Designing a minibinder against a DUF4911 domain-containing protein

The target, a DUF4911 domain-containing protein from Sporomusaceae, has this sequence: MSRRYKGTSRFANTARKYEQDSNDIDIKLKACDINLFIRLLEGYENIVMIIPLEPKEGLVKLRPSPDTGDDVREILKTLPIEFEILG

The starting design is a minibinder of 93 residues: GEEEEARLNARMAEILDRVRALQRELRRYFERVVRESGGSRRAKRRALREITRDFERLMRRLMREYPEVFREKPNFADHLRLSGRTFTRKLAQ

Structure prediction before any mutation:
Amino acid sequence: MSRRYKGTSRFANTARKYEQDSNDIDIKLKACDINLFIRLLEGYENIVMIIPLEPKEGLVKLRPSPDTGDDVREILKTLPIEFEILG
Amino acid sequence: GEEEEARLNARMAEILDRVRALQRELRRYFERVVRESGGSRRAKRRALREITRDFERLMRRLMREYPEVFREKPNFADHLRLSGRTFTRKLAQ
Repeated sequence: MSRRYKGTSRFANTARKYEQDSNDIDIKLKACDINLFIRLLEGYENIVMIIPLEPKEGLVKLRPSPDTGDDVREILKTLPIEFEILG
Repeated sequence: GEEEEARLNARMAEILDRVRALQRELRRYFERVVRESGGSRRAKRRALREITRDFERLMRRLMREYPEVFREKPNFADHLRLSGRTFTRKLAQ
């Protein structure tokens, strides 16, 4: 008899899936540019959360608010520093 | 080289400080206008026009004071203008 075939395991994966934000943007840039990168984005008052994943490697995640993803991407087109959007 | 890029980055940080300072001042001004006018649409529109002019004036001053930055980093002017429009749009909401 398979008692736990769907309950806890599927709920845990579903909860983790719902916590993911499909608007996240993963960025790679030179580590020495991270502070300026943050400064360039902080002026937009709560439009994006900046999450340093591996700062010494220049890896940063951008998490827009639910209604600011387009604004963040437009801002990225204007940045005066080099960076790469990861896949 | 690396030294020139570091100098340009420092200048851009200086410029951002000045822009952020103006934005804080303009937000306080706008909040006062809203409070004193009871949220009048006409008063808000007039204040937003004044805010736009103040930002344009700062932009002209910055371009005059930091010509090397805007020559070497032309996208930075686009960024600052977008920042001003975004700031104004959020105030109007």

The site on the target includes the helical residues D33, L36, R39, L40, E42 and G43, a loop carrying Y44 and E45, a helical stretch from D71 to T78, and a loop containing P80. The binder meets it with helix 1, helix 4 and the loop residue K73. Nothing here is measured in a lab: every structure and outcome is computed. Each step tests a mutation on the running best, which at first is the starting design.

Would N to Y at position 9, in binder helix 1, be preferred over the running best? No, the running best is predicted to bind better. Asparagine hydrogen-bonds to target D33 and rests against L36. Tyrosine lies against both and reaches target I81, but gives up the hydrogen bond. The added surface apparently does not repay that loss, and N9 stays.

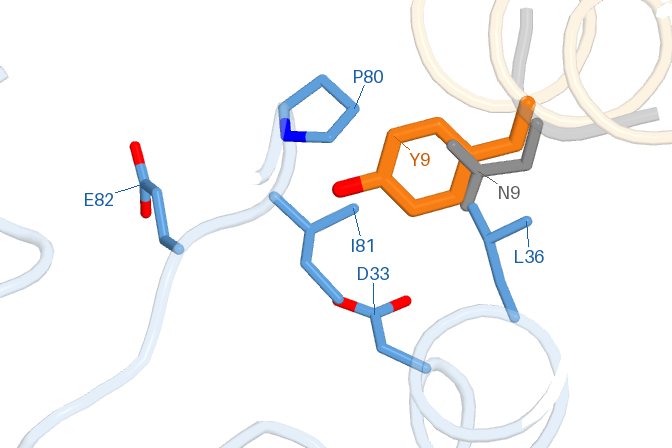
N to Y at position 9, with the old side chain in gray, the new one in orange and target residues, including D33, L36 and I81, in blue. Here and below, any dashes link polar atoms that lie close in one sampled model; the text goes by what most predictions agree on, which may be fewer bonds.

What's the verdict on N to I at position 75, in binder helix 4? Favorable: stronger predicted binding. Asparagine only grazes the target from K77 to P80, whereas isoleucine settles against T78 and P80. A branched hydrocarbon probably suits the threonine methyl group and proline ring better than a polar amide does. The running best now carries I75.

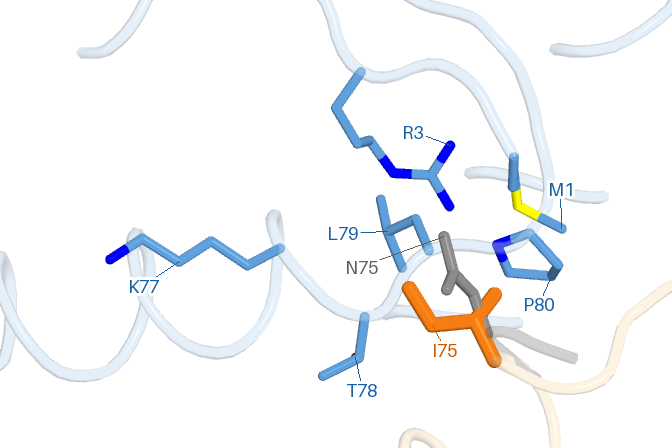
N to I at position 75, near target K77, T78, L79 and P80.

Where does K to T at binder position 90 land relative to the running best? On par in predicted binding. The long lysine in helix 4 leans on target I47, while the shorter threonine just brushes N46. The lysine's contact seems to contribute little, but with no gain from the swap, K90 stays.

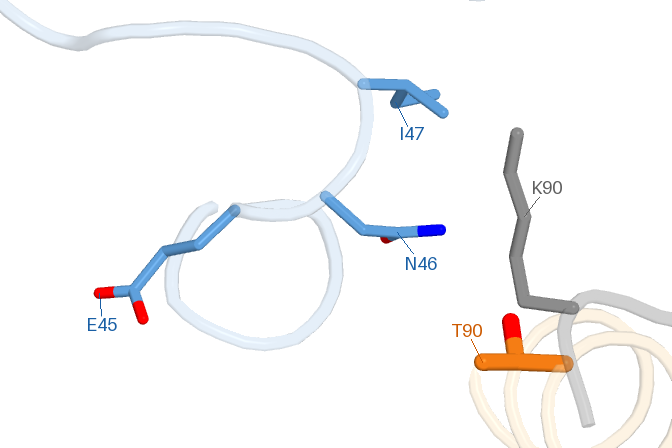
K to T at position 90, beside target E45, N46 and I47.

Would S to M at position 83, in binder helix 4, be preferred? Yes, it is predicted to bind better. Methionine keeps serine's packing and backbone hydrogen bond with target Y44 and extends to G43. Glycine has no side chain, so it may leave room that a longer binder residue can fill. Helix 1 adjusts too: binder R20 leaves target R39, L40 and G43 to hydrogen-bond with the E42 backbone, and binder Q23 bonds to the G43 backbone. M83 joins I75 in the running best.

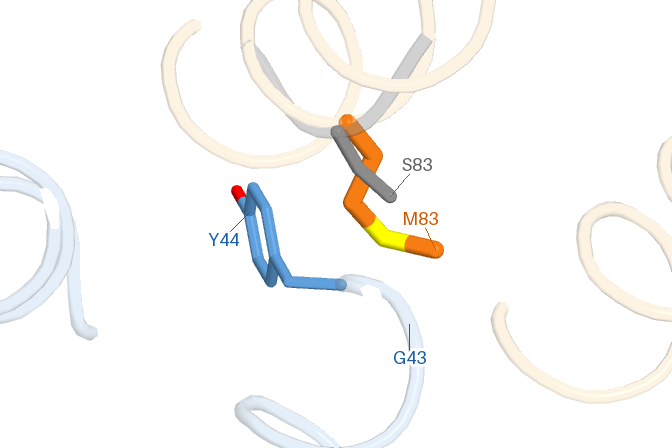
S to M at position 83, with target G43 and Y44.

What's the verdict on I to Y at binder position 75? Unfavorable: much weaker predicted binding. Isoleucine's fit against target T78 and P80 gives way to a faint touch on T78. The large, rigid ring probably cannot sit where the compact side chain does, so I75 is kept.

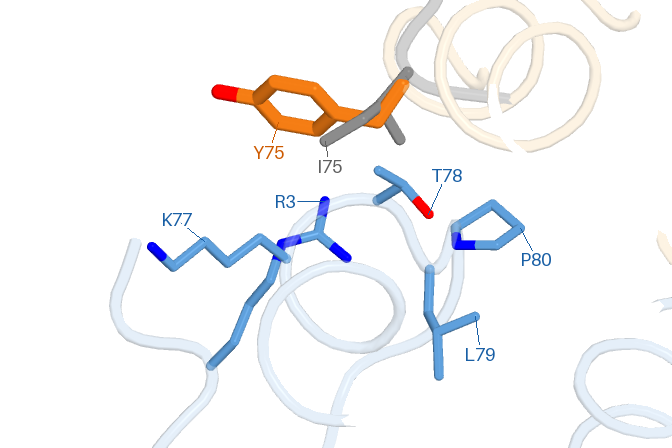
I to Y at position 75, near target T78 and P80.

Where does D to Q at position 17, in binder helix 1, land? Level with the running best in the prediction. Aspartate forms a salt bridge with target R39, while neutral glutamine finds no lasting contact, and binder A13 also loses its backbone hydrogen bond to R39. Charge pairs exposed to water often add little, which may be the case here. D17 stays.

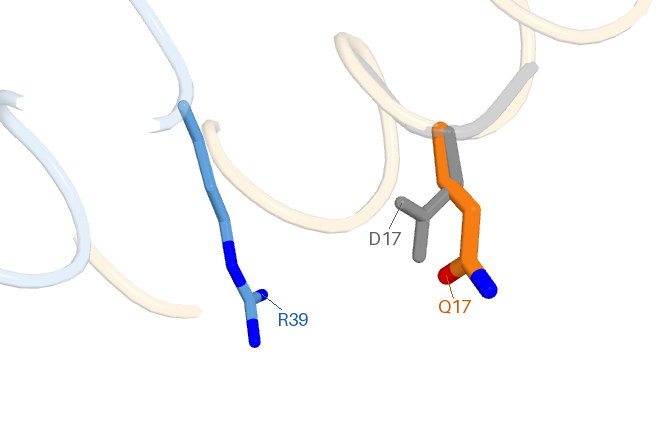
D to Q at position 17, with target R39.

Would R to K at binder position 27 be preferred? No; neither is predicted to bind better. Both side chains reach from helix 1 to form a salt bridge with target E45, so either positive group appears to serve. R27 remains.

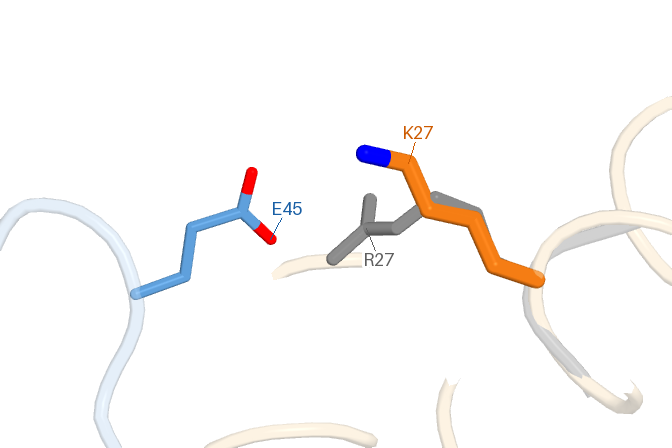
R to K at position 27, with target E45.

What's the verdict on D to Y at binder position 17? Indifferent: no real change in predicted binding. As with glutamine, target R39 loses both the salt bridge and its bond to binder A13, and the ring finds no stable partner. The position seems tolerant, and D17 is retained.

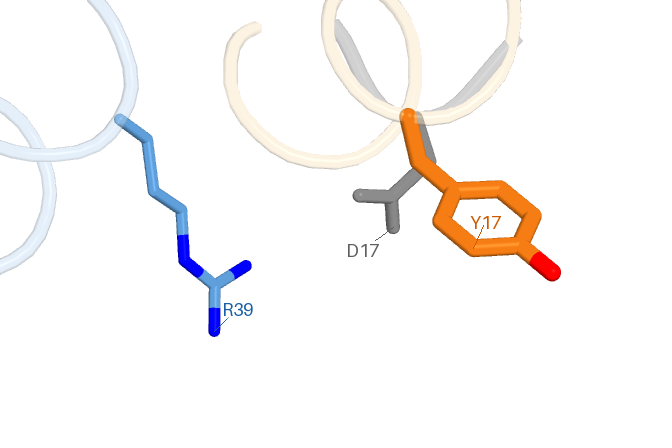
D to Y at position 17, with target R39.

Where does L to E at position 16, in binder helix 1, land? Below the running best in predicted binding. Leucine lies against target R39 and L40; glutamate keeps only L40 and forms no salt bridge with the arginine. Binder A13, Q23 and K73 lose hydrogen bonds, though binder D78 and H79 gain contacts. Pressing a charge against a hydrophobic patch is the likely cost, and L16 stays.

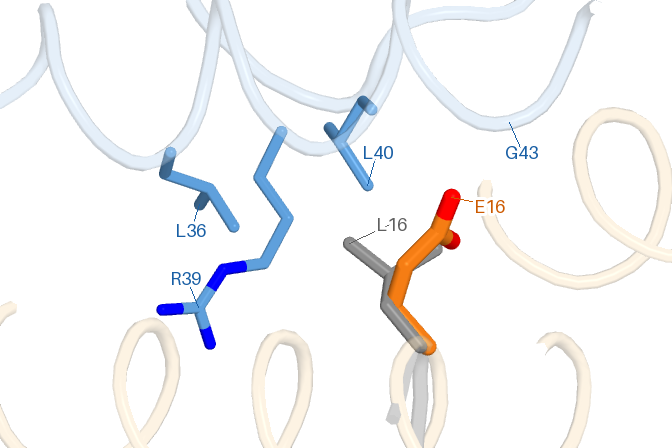
L to E at position 16, among target L36, R39, L40 and G43.

Would R to L at position 89, in binder helix 4, be preferred? No; the two are expected to bind about equally. The arginine pairs with target D71 in the starting design but hardly reaches it in the running best. Leucine makes no persistent contact, so there is probably little to lose or gain. R89 stays.

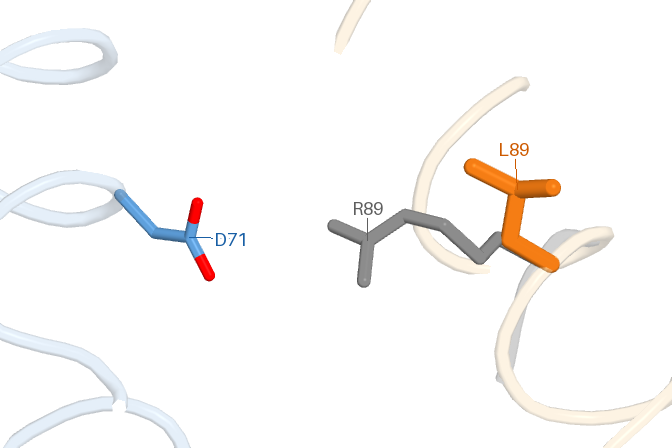
R to L at position 89, with target D71.

What's the verdict on K to I at position 73, in the binder's loop? Unfavorable: weaker predicted binding. Lysine both rests on target P80 and hydrogen-bonds to its backbone. Isoleucine keeps the packing, but its side chain has no donor. Elsewhere, binder N9, M12 and R20 lose contacts, while R89 regains its salt bridge with target D71. The lysine's bond may help hold helix 1 in place on the target, and K73 is kept.

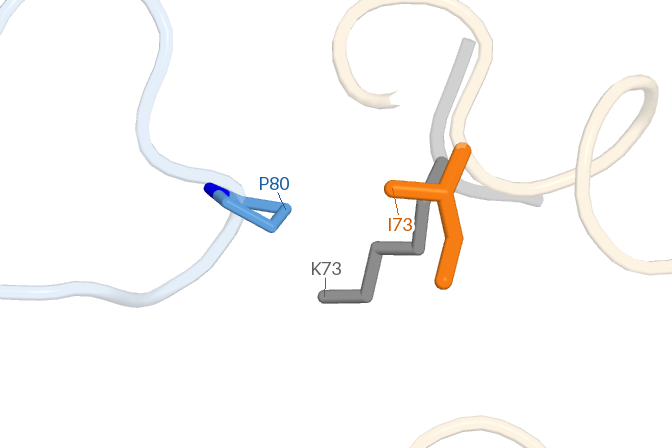
K to I at position 73, with target P80.

Where does N to Q at binder position 9 land? On par, by prediction. The longer amide still hydrogen-bonds to target D33 and touches L36, and binder R89 again pairs with target D71. Set beside the tyrosine result, this suggests that the bond to D33 matters more than the amide's exact length. N9 remains.

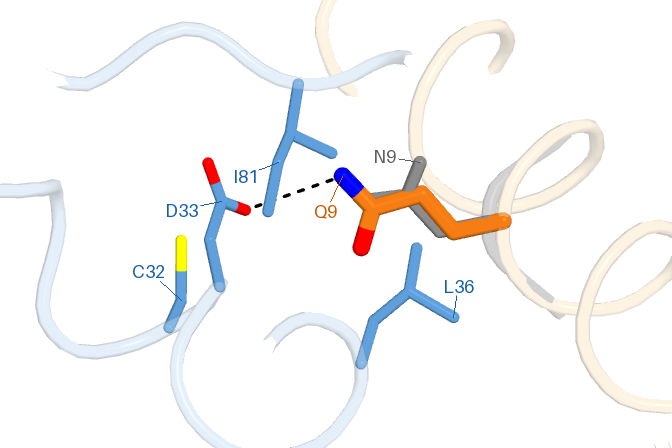
N to Q at position 9, near target D33 and L36.

Would L to V at position 82, in binder helix 4, be preferred? No, the running best has the stronger predicted binding. Leucine spans target Y44, E74 and I75, whereas valine reaches only Y44. Valine is hydrophobic too, but is probably too short to bridge the target's loop and helix. L82 stays.

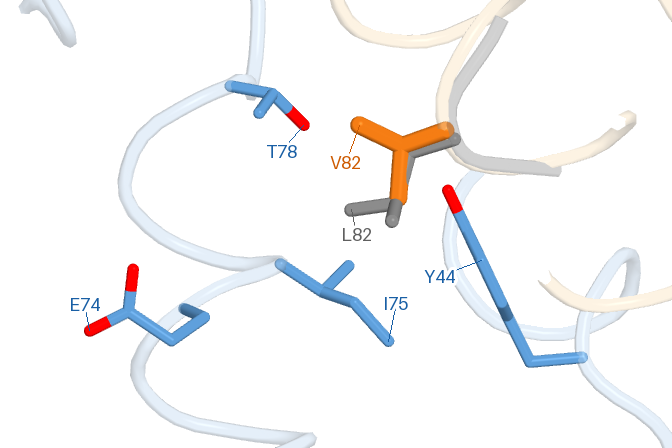
L to V at position 82, among target Y44, E74, I75 and T78.

What's the verdict on R to N at position 20, in binder helix 1? Indifferent: predicted binding is about the same. Arginine lies along target E42, forming a salt bridge and a hydrogen bond to its backbone. Asparagine merely skims target R39 and G43, and binder A13 loses its bond to R39. The contacts do not explain why so much can go at no apparent cost. R20 is retained.

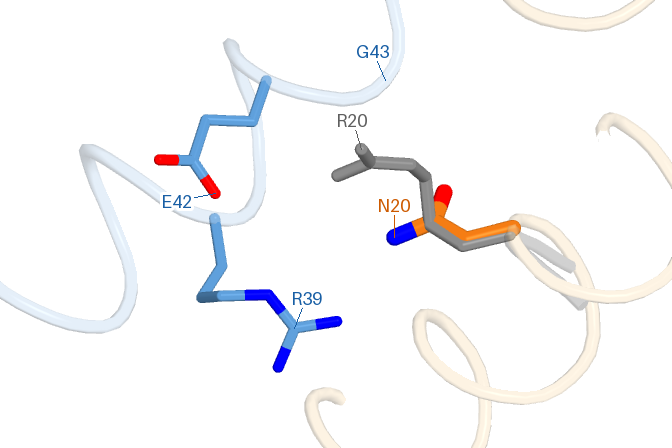
R to N at position 20, near target R39, E42 and G43.

Where does A to N at position 13, in binder helix 1, land? Even with the running best in predicted binding. Alanine hydrogen-bonds to target R39 through its backbone, while asparagine uses its side chain, and binder R20 picks up packing on target G43. Trading one bond for another seems to bring no net gain, so A13 stays.

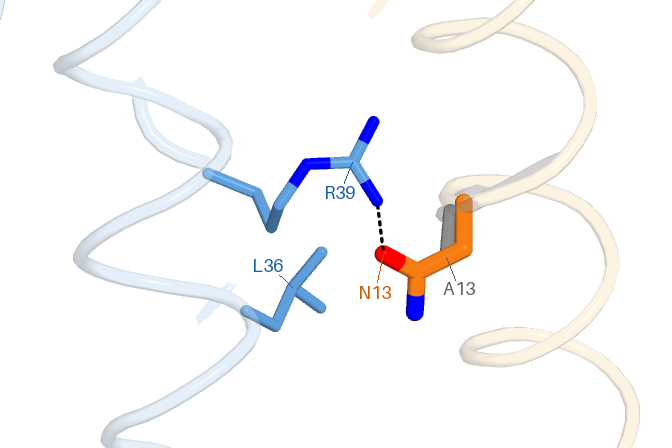
A to N at position 13, with target L36 and R39.

Would M to N at binder position 83 be preferred? No; neither has the edge in predicted binding. Asparagine preserves the contacts with target Y44 and replaces packing on G43 with a hydrogen bond to its backbone. Binder Q23 loses its own bond to G43, and binder R20 shifts from target E42 toward R39. Since methionine and asparagine both reach G43 and serine does not, reach may matter more here than hydrophobicity. M83 is kept.

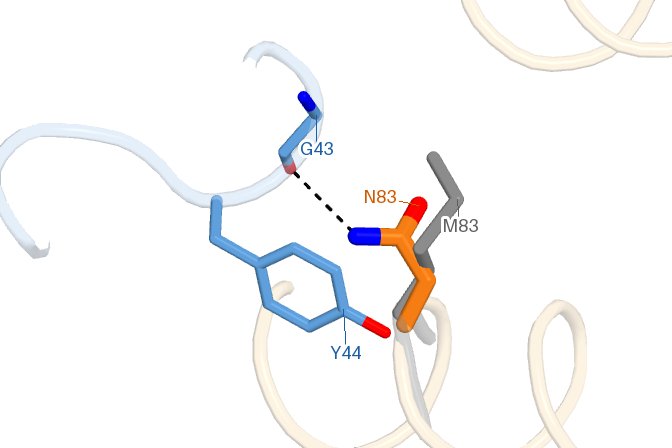
M to N at position 83, with target G43 and Y44.

The best design overall carries N to I at position 75 and S to M at position 83. It is predicted to bind far better than the starting design, with a confidently modelled interface.

Its sequence is: GEEEEARLNARMAEILDRVRALQRELRRYFERVVRESGGSRRAKRRALREITRDFERLMRRLMREYPEVFREKPIFADHLRLMGRTFTRKLAQ

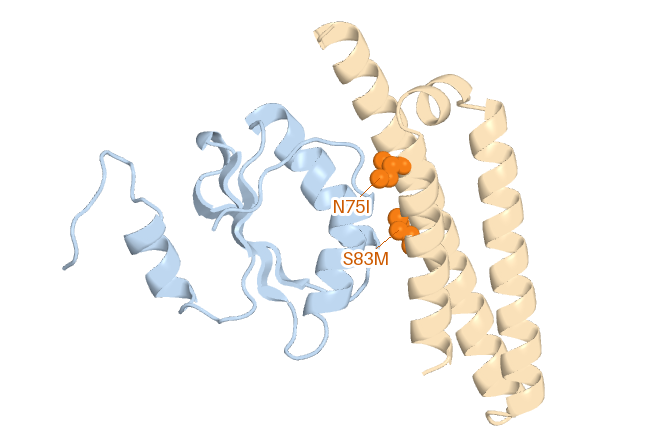
The final complex, with the target in pale blue, the binder in pale orange and the side chains that differ from the start as orange spheres.

For this target, the predictions favor close packing by side chains of suitable size. That means a compact hydrophobe such as isoleucine at binder position 75 against target T78 and P80, leucine at 16 over target R39 and L40, and leucine at 82 spanning target Y44, E74 and I75. Position 83 does well with methionine or asparagine, either of which reaches target G43 while holding Y44. Binder M12, F76, H79 and T86 complete the modelled packing, though their importance is untested.

Among polar contacts, the predictions favor an amide at binder position 9 for target D33 and lysine at 73 for the backbone of target P80. Binder positions 13, 17, 20, 27, 89 and 90 tolerate the substitutions tried, and the salt bridges from 17 and 20 appear individually dispensable. The changes to avoid, by prediction, are tyrosine at 9, glutamate at 16, isoleucine at 73, valine at 82 and, above all, a bulky ring such as tyrosine at 75.